The starting design was a nanobody directed at a bacterial 2-oxoisovalerate dehydrogenase, and the modelling could not settle on how it sat against that target.

Target sequence, possibly one domain of the protein: MMDEITFQVARDEESGWLVASWDAPGDTGGITTQGEDLQDLQQQLTEAVSAHFDDGKSPRRIRLQFDNDPMLIRA

Starting nanobody: EVQLVESGGGLVQPGRSLTLSCAASGFHTGPKGPGWYRQAPGKQRELVAAILGGQTTAADSVKGRFTISRDNAKNSIYLQMNSLRPEDTALYYCAAMERDPNIFLYWGQGTQVTVSS

Co-folded model of the target and the binder:
């Protein structure tokens, strides 16, 4: 049972929307969703997580981790 | 430890009213973006009502009938449900975010509301 799952969140620079993704363990798929702002993303995540996990198996909490490291490209 | 604990659910007849309460504890700066969601068997969890920046929103299916409110002194979030219908039958969840130092989205275990003749 997962108590917490972590979504990676990035802003789409063209639209300004937030895109959140989580890869399920063992390469068994995952969840990708988006929201216009943080409150919209909260709603989209709640619905997407509910759809992905069976009743009673949803994680208790979701961590949102924003990627703000511009040095991801090696020099 | 952050907790959201719902209460006030039960069995009520159509047309009656019910008030749900959500006690929030363990938040460092208080719960952010509090809202109520519901999930009927075999359906996705859907937004019922939320508070954002002092303004409220509600799903079209409950607009005019359900009202969300909060009491910051008690760290509590409420859902007033009027004119209840059988299709409002669901497990109702309180949800909120915390921002310090990470952003976490939490929801509680839910309280059952059953509207039946």
């Amino acid at each position: 049972m997962m108590d917490e799952i972590t979504f990676q969140v990035a802003r789409d620079e063209e639209s300004g929307w937030l895109v959140a993704s989580w890869d399920a363990p063992g390469d068994t798929g995952g969840i990708t969703t988006q929201g216009e702002d943080l409150q919209d993303l909260q709603q989209q995540l709640t619905e997407a997580v509910s759809a992905h996990f069976d009743d009673g198996k949803s994680p208790r909490r979701i961590r949102l981790q924003f990627d703000n490291d511009p040095m991801l490209i090696r020099a | 430890e952050v907790q959201l604990v719902e209460s006030g659910g039960g069995l009520v007849q159509p047309g009656r009213s019910l008030t749900l309460s959500c006690a929030a504890s363990g938040f460092h700066t208080g719960p952010k973006g509090p809202g109520w969601y519901r999930q009927a068997p075999g359906k996705q969890r859907e937004l019922v009502a939320a508070i954002l920046g002092g303004q409220t929103t509600a799903a079209d299916s409950v607009k005019g009938r359900f009202t969300i409110s909060r009491d910051n002194a008690k760290n509590s979030i409420y859902l007033q449900m009027n004119s209840l219908r059988p299709e409002d039958t669901a497990l109702y969840y309180c949800a909120a975010m915390e921002r310090d130092p990470n952003i976490f989205l939490y929801w509680g275990q839910g309280t059952q509301v059953t509207v039946s003749s």

All structures and binding outcomes here were estimated by computation, and none was measured. Residues are numbered sequentially along each chain, without an antibody numbering scheme, and every mutation is in the binder.

The first variant made Phe104Val in CDR3, where the original ring had no assignable contacts. Predicted affinity fell. The pose stayed uncertain, so no particular contact explains the loss.

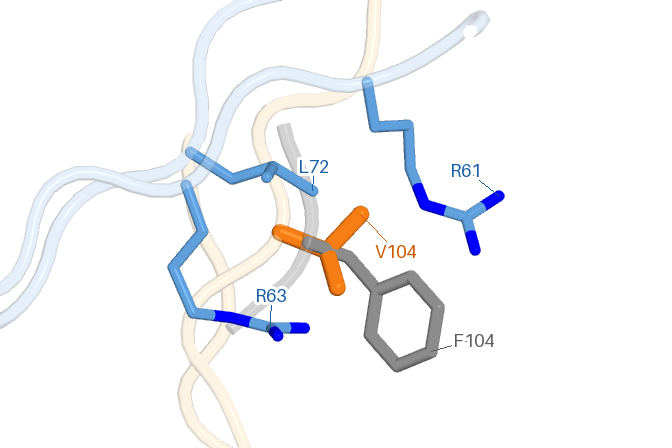
Phe104Val near target Arg61, Arg63 and Leu72, with the old binder laid onto the new pose, the old side chain gray, the new one orange and target residues blue. Each close-up shows one of several predicted models, with close polar atoms joined by dashes; the description keeps to bonds found in a majority of the models.

Leu105Pro changed the neighboring leucine, whose partners were equally unclear. Computed binding went down, again without a reliable placement. Proline lacks a backbone NH and restricts the chain, which may not suit this loop.

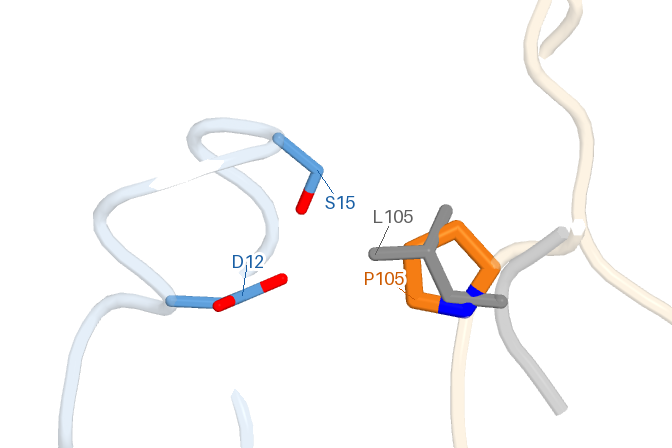
Leu105Pro near target Asp12 and Ser15, with the old binder laid onto the new pose.

Leu105Trp put a large indole at the same position. The calculation disfavored it, and the binding geometry remained unresolved.

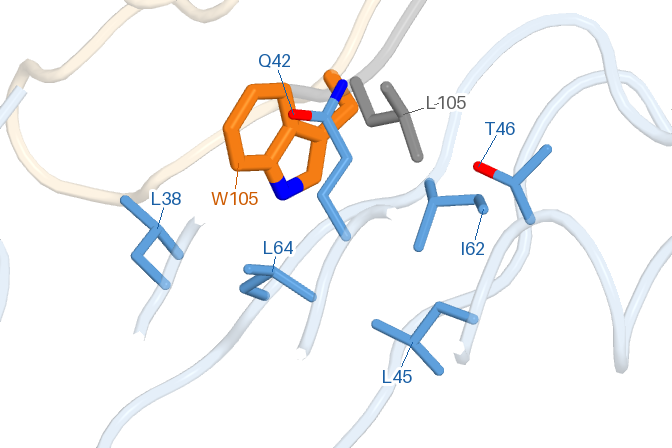
Leu105Trp among target Leu38, Gln42, Leu45, Ile62 and Leu64.

Leu105Tyr supplied a smaller aromatic ring with a polar tip. Predicted affinity decreased relative to the start, with no dependable contacts to say why.

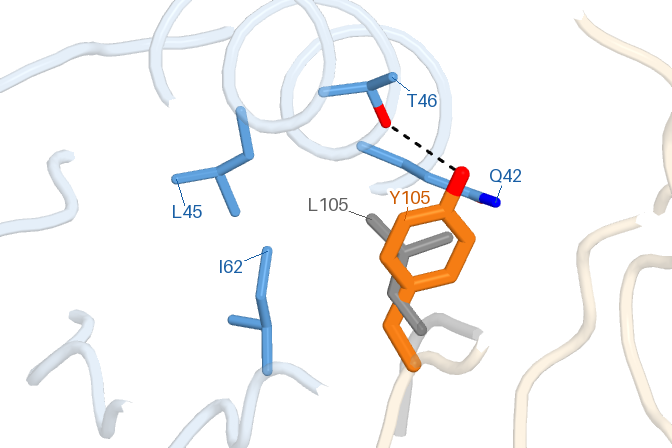
Leu105Tyr beside target Gln42, Leu45, Thr46 and Ile62.

Ala96Thr and Tyr106Trp enlarged two CDR3 residues that had no established partners. The pair was disfavored by the calculation and the pose was still undefined, leaving the start as the incumbent, the best design so far.

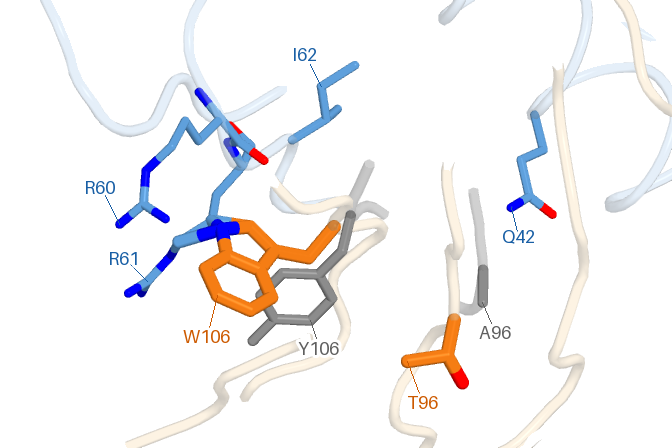
Ala96Thr and Tyr106Trp with target Gln42, Arg60, Arg61 and Ile62.

Arg99Phe exchanged a charged CDR3 side chain of unknown contacts for a nonpolar ring. Predicted affinity rose, and this variant became the incumbent. The binder could now be placed, with Phe99 against target Leu38. That hydrophobic helix residue probably suits a phenyl ring better than a strongly hydrated guanidinium group.

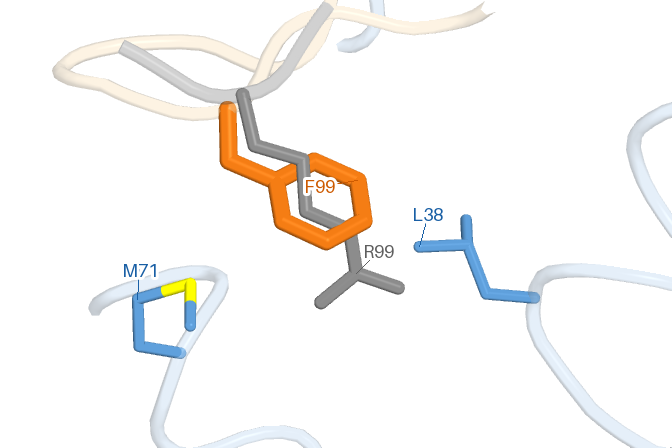
Arg99Phe near target Leu38 and Met71.

Gly33Trp in CDR1 came with Asn102Asp in CDR3. The glycine backbone had hydrogen-bonded to target Gln42, while the asparagine only grazed target Arg63. Computed binding dropped sharply, and the defined pose was lost. A bulky ring may have crowded a close backbone approach, though the added negative charge could also have contributed.

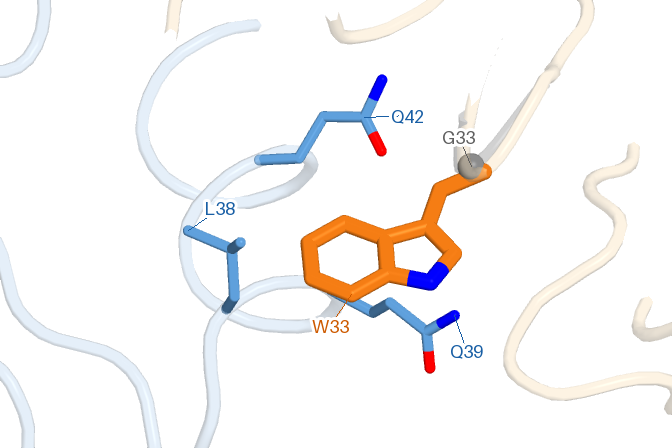
Gly33Trp by target Leu38, Gln39 and Gln42, with the variant laid onto the earlier design's pose.

Leu52Asp altered a CDR2 leucine that rested against target Gln39. The calculation favored it, and it was carried forward. Asp52 lay against the same glutamine, so the contacts do not explain the gain. A small polar residue may simply be better suited beside that amide.

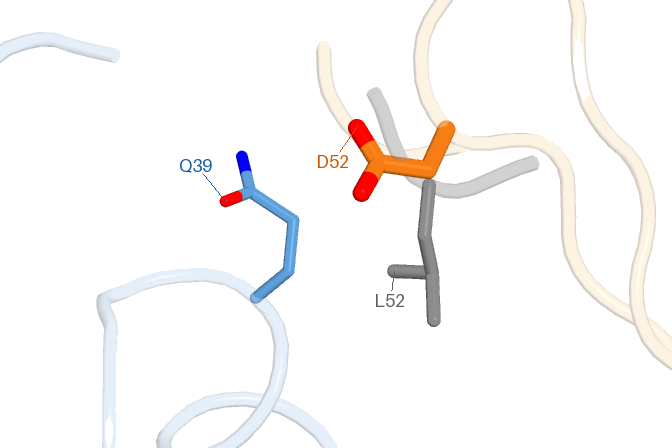
Leu52Asp next to target Gln39.

Ala95Ser and Tyr106Asn changed both ends of CDR3, where the alanine had brushed target Gln42 and the tyrosine had leaned on target Arg61. Predicted affinity increased, and both mutations joined the incumbent. Ser95 now hydrogen-bonded to Gln42, and Asn106 to Arg61. Elsewhere in the binder, the Ile51 backbone gained a hydrogen bond to target Gln39, Met97 met that same residue, and Glu98 formed a salt bridge with Arg61. The pair seems to have allowed a better polar fit, but neither mutation can be credited alone.

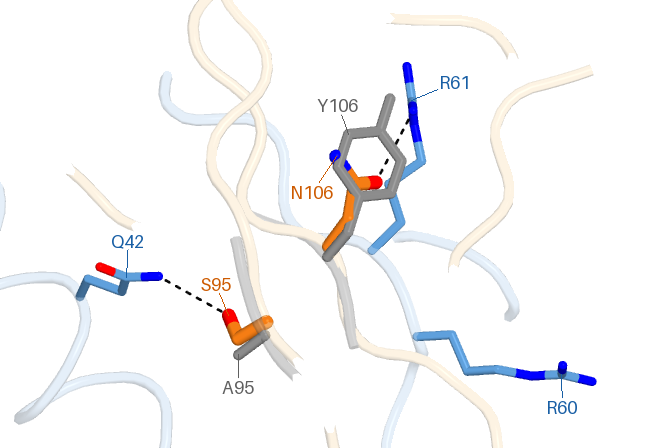
Ala95Ser and Tyr106Asn with target Gln42, Arg60 and Arg61.

Leu105Trp was then tried in this background. The leucine sat among target Gln42, Leu45, Ile62 and Leu64, sharing a main-chain hydrogen bond with Ile62. Predicted affinity fell steeply, and the binder could no longer be placed reliably. The indole was probably too large for this pocket between helix and strand.

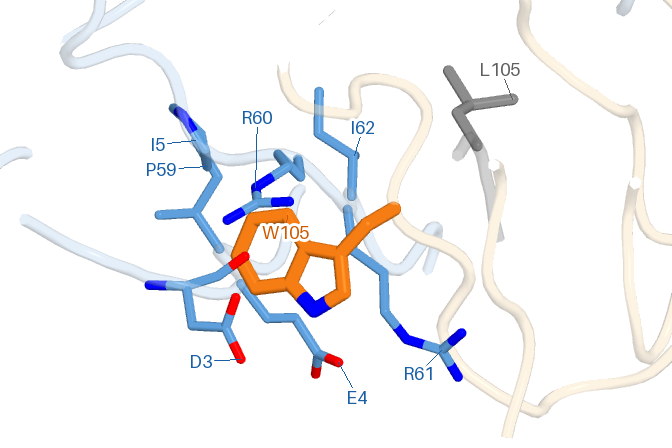
Leu105Trp near target Glu4, Arg60, Arg61 and Ile62, with the variant laid onto the earlier design's pose.

Leu105Phe put a single ring in place of the same pocket leucine. Computed binding went up, making this the incumbent. Phe105 kept target Gln42, Leu45 and Leu64 and the backbone bond to Ile62, while trading side-chain contact with Ile62 for Leu38 and Leu41. Fuller hydrophobic packing apparently outweighed the accompanying loss of binder Ser95's hydrogen bond to Gln42.

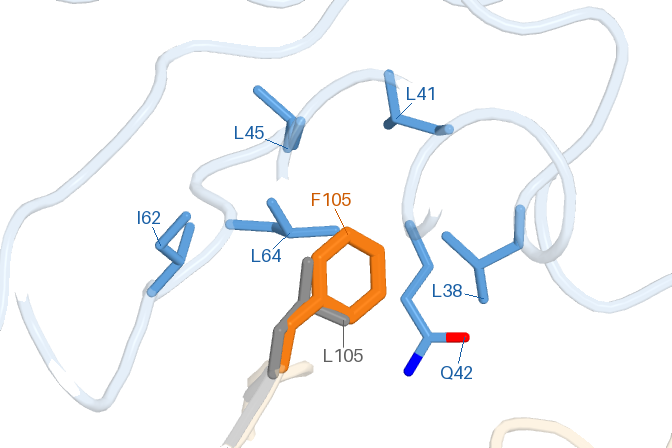
Leu105Phe among target Leu38, Leu41, Gln42, Leu45, Ile62 and Leu64.

Asp52Thr was paired with Met97Val. The aspartate had contacted target Gln39, and the methionine had spanned target Leu38, Gln39 and Gln42. The calculation disfavored this variant. Thr52 made a hydrogen bond to Gln39, but Val97 scarcely reached Gln42. Binder Val2 also left target Arg61, and binder Gly33 lost its backbone bonds to both glutamines. The shorter residue at 97 is a plausible cause, though it was not tested alone.

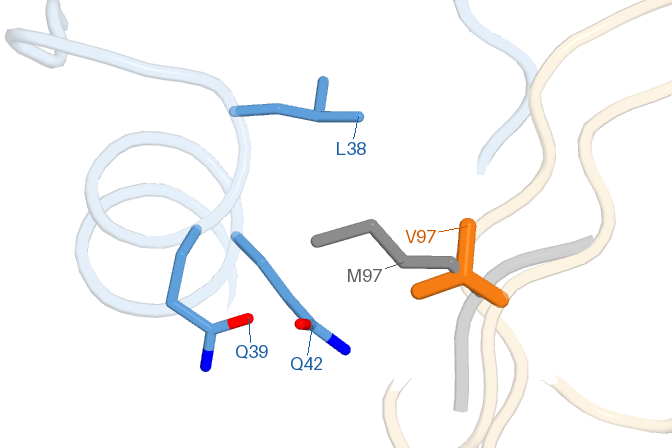
Met97Val beside target Leu38, Gln39 and Gln42.

Met97Glu and Phe99Arg placed charges at that methionine and at the ring lying against target Leu38 and Arg74. A large decrease in predicted affinity followed. Both new side chains made only glancing contact with Leu38, and the Val2 and Gly33 interactions again disappeared. Charged groups likely cover this leucine poorly, and Arg99 may also have been repelled by Arg74.

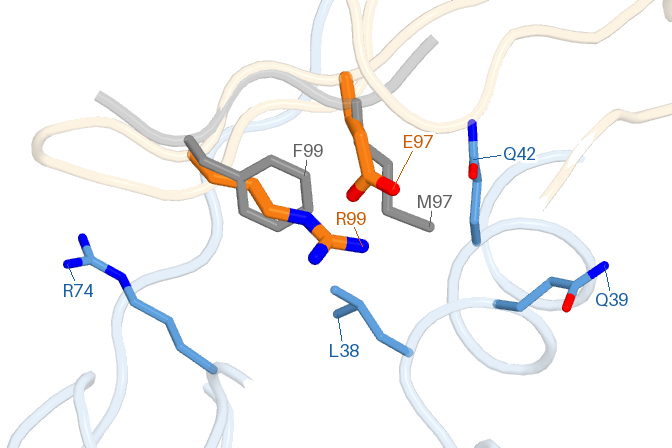
Met97Glu and Phe99Arg with target Leu38, Gln39, Gln42 and Arg74.

Asn106Trp replaced the amide that hydrogen-bonded to target Arg61. Computed binding went down. Trp106 lay against the arginine without that bond, and although binder Phe105 gained packing with target Ile62, the Val2 and Gly33 interactions were lost. Bulk here may have shifted the binder enough to disturb contacts farther away.

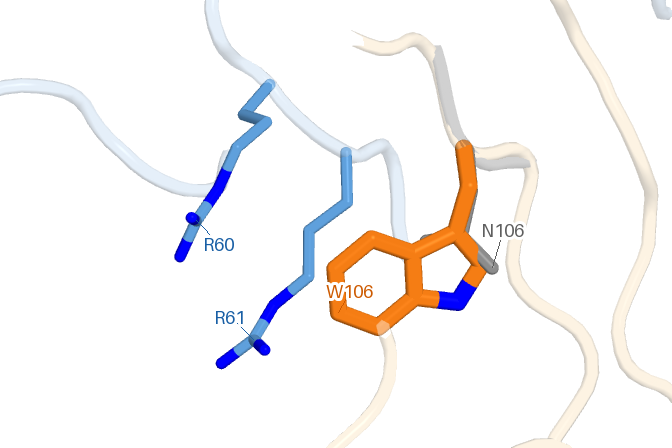
Asn106Trp beside target Arg60 and Arg61.

Ser95Ala and Phe105Trp changed a serine in light contact with target Gln42 and the phenyl ring occupying the pocket. The calculation strongly disfavored the combination, which had no trustworthy pose. Tryptophan is the likelier cause, given its earlier results at 105, but an effect of the alanine cannot be excluded.

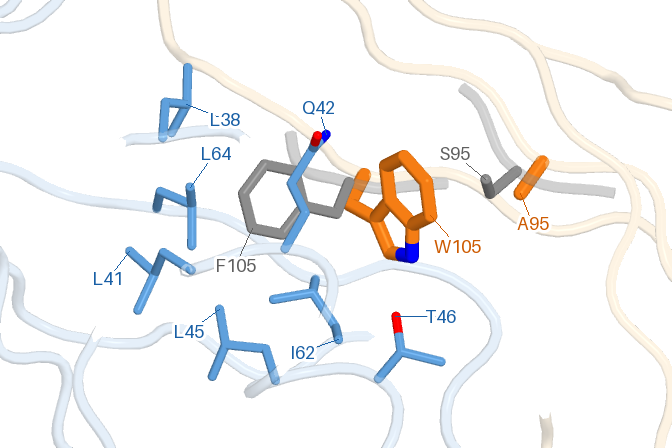
Ser95Ala and Phe105Trp among target Leu38, Leu41, Gln42, Leu45, Ile62 and Leu64.

Phe105Gly removed that pocket side chain altogether. Predicted affinity fell far below the incumbent's, and the placement became uncertain. Glycine presumably left the pocket empty and loosened the backbone that paired with target Ile62.

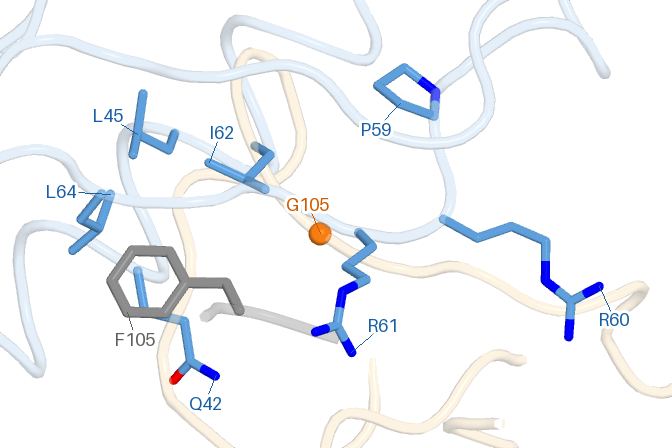
Phe105Gly near target Gln42, Leu45, Ile62 and Leu64, with the variant laid onto the earlier design's pose.

Met97Leu substituted a branched hydrophobic residue for the methionine lying across target Leu38, Gln39 and Gln42. Predicted affinity decreased. Leu97 kept Leu38 and Gln42 but missed Gln39, while binder Ile103 gained contact with target Ile73. Methionine's longer, flexible chain probably follows this helix surface better.

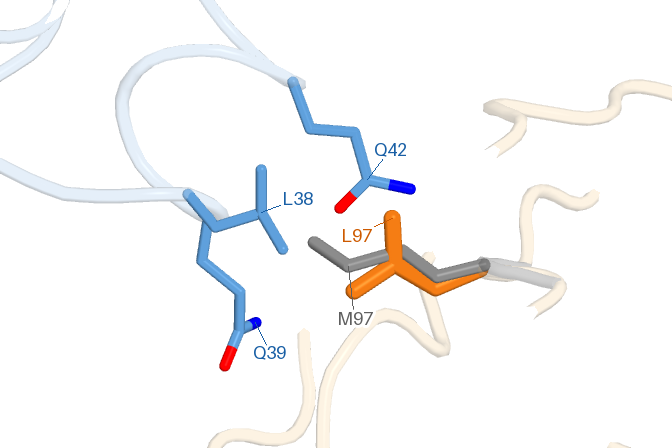
Met97Leu beside target Leu38, Gln39 and Gln42.

The best design overall carried Leu52Asp, Ala95Ser, Arg99Phe, Leu105Phe and Tyr106Asn. Its predicted affinity was far above that of the start, and its interface was modelled with confidence.

Final nanobody: EVQLVESGGGLVQPGRSLTLSCAASGFHTGPKGPGWYRQAPGKQRELVAAIDGGQTTAADSVKGRFTISRDNAKNSIYLQMNSLRPEDTALYYCSAMEFDPNIFFNWGQGTQVTVSS

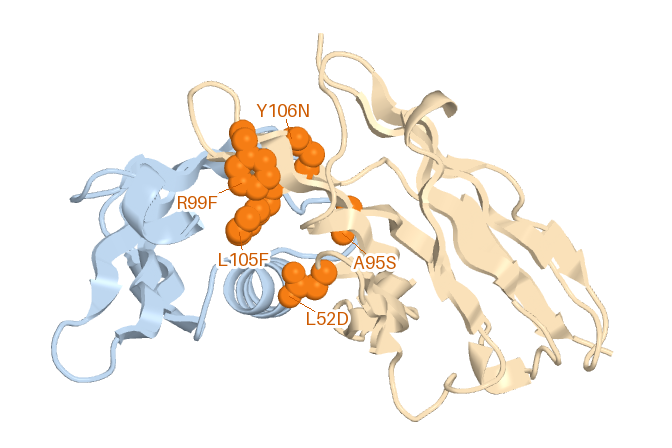
The whole final complex, with the target pale blue, the binder pale orange and side chains that differ from the start as orange spheres.

The predictions favor a binder that pairs its backbone with the target's strand and covers the adjacent helix. Binder Ile103, Phe105 and Trp107 made main-chain hydrogen bonds with target Leu64, Ile62 and Arg60, respectively. The framework extended the interface, with binder Tyr37, Gln44, Arg45 and Leu47 along the helix from target Gln43 to Ala51, and binder Gln39 and Gly42 bonded to target Asp55, though these positions were never varied.

Among binder side chains, the calculation prefers phenylalanine at 105 for the leucine-lined pocket, with Met97 and Phe99 over target Leu38. It favors small polar residues nearby: aspartate at 52 beside target Gln39, and asparagine at 106, introduced with Ser95, bonding to target Arg61 alongside Glu98. Gly33 appears worth keeping for its close approach to the helix. The predictions argue against tryptophan, tyrosine, proline or glycine at 105, tryptophan at 106, valine at 104, shorter branched residues at 97, and charges over target Leu38.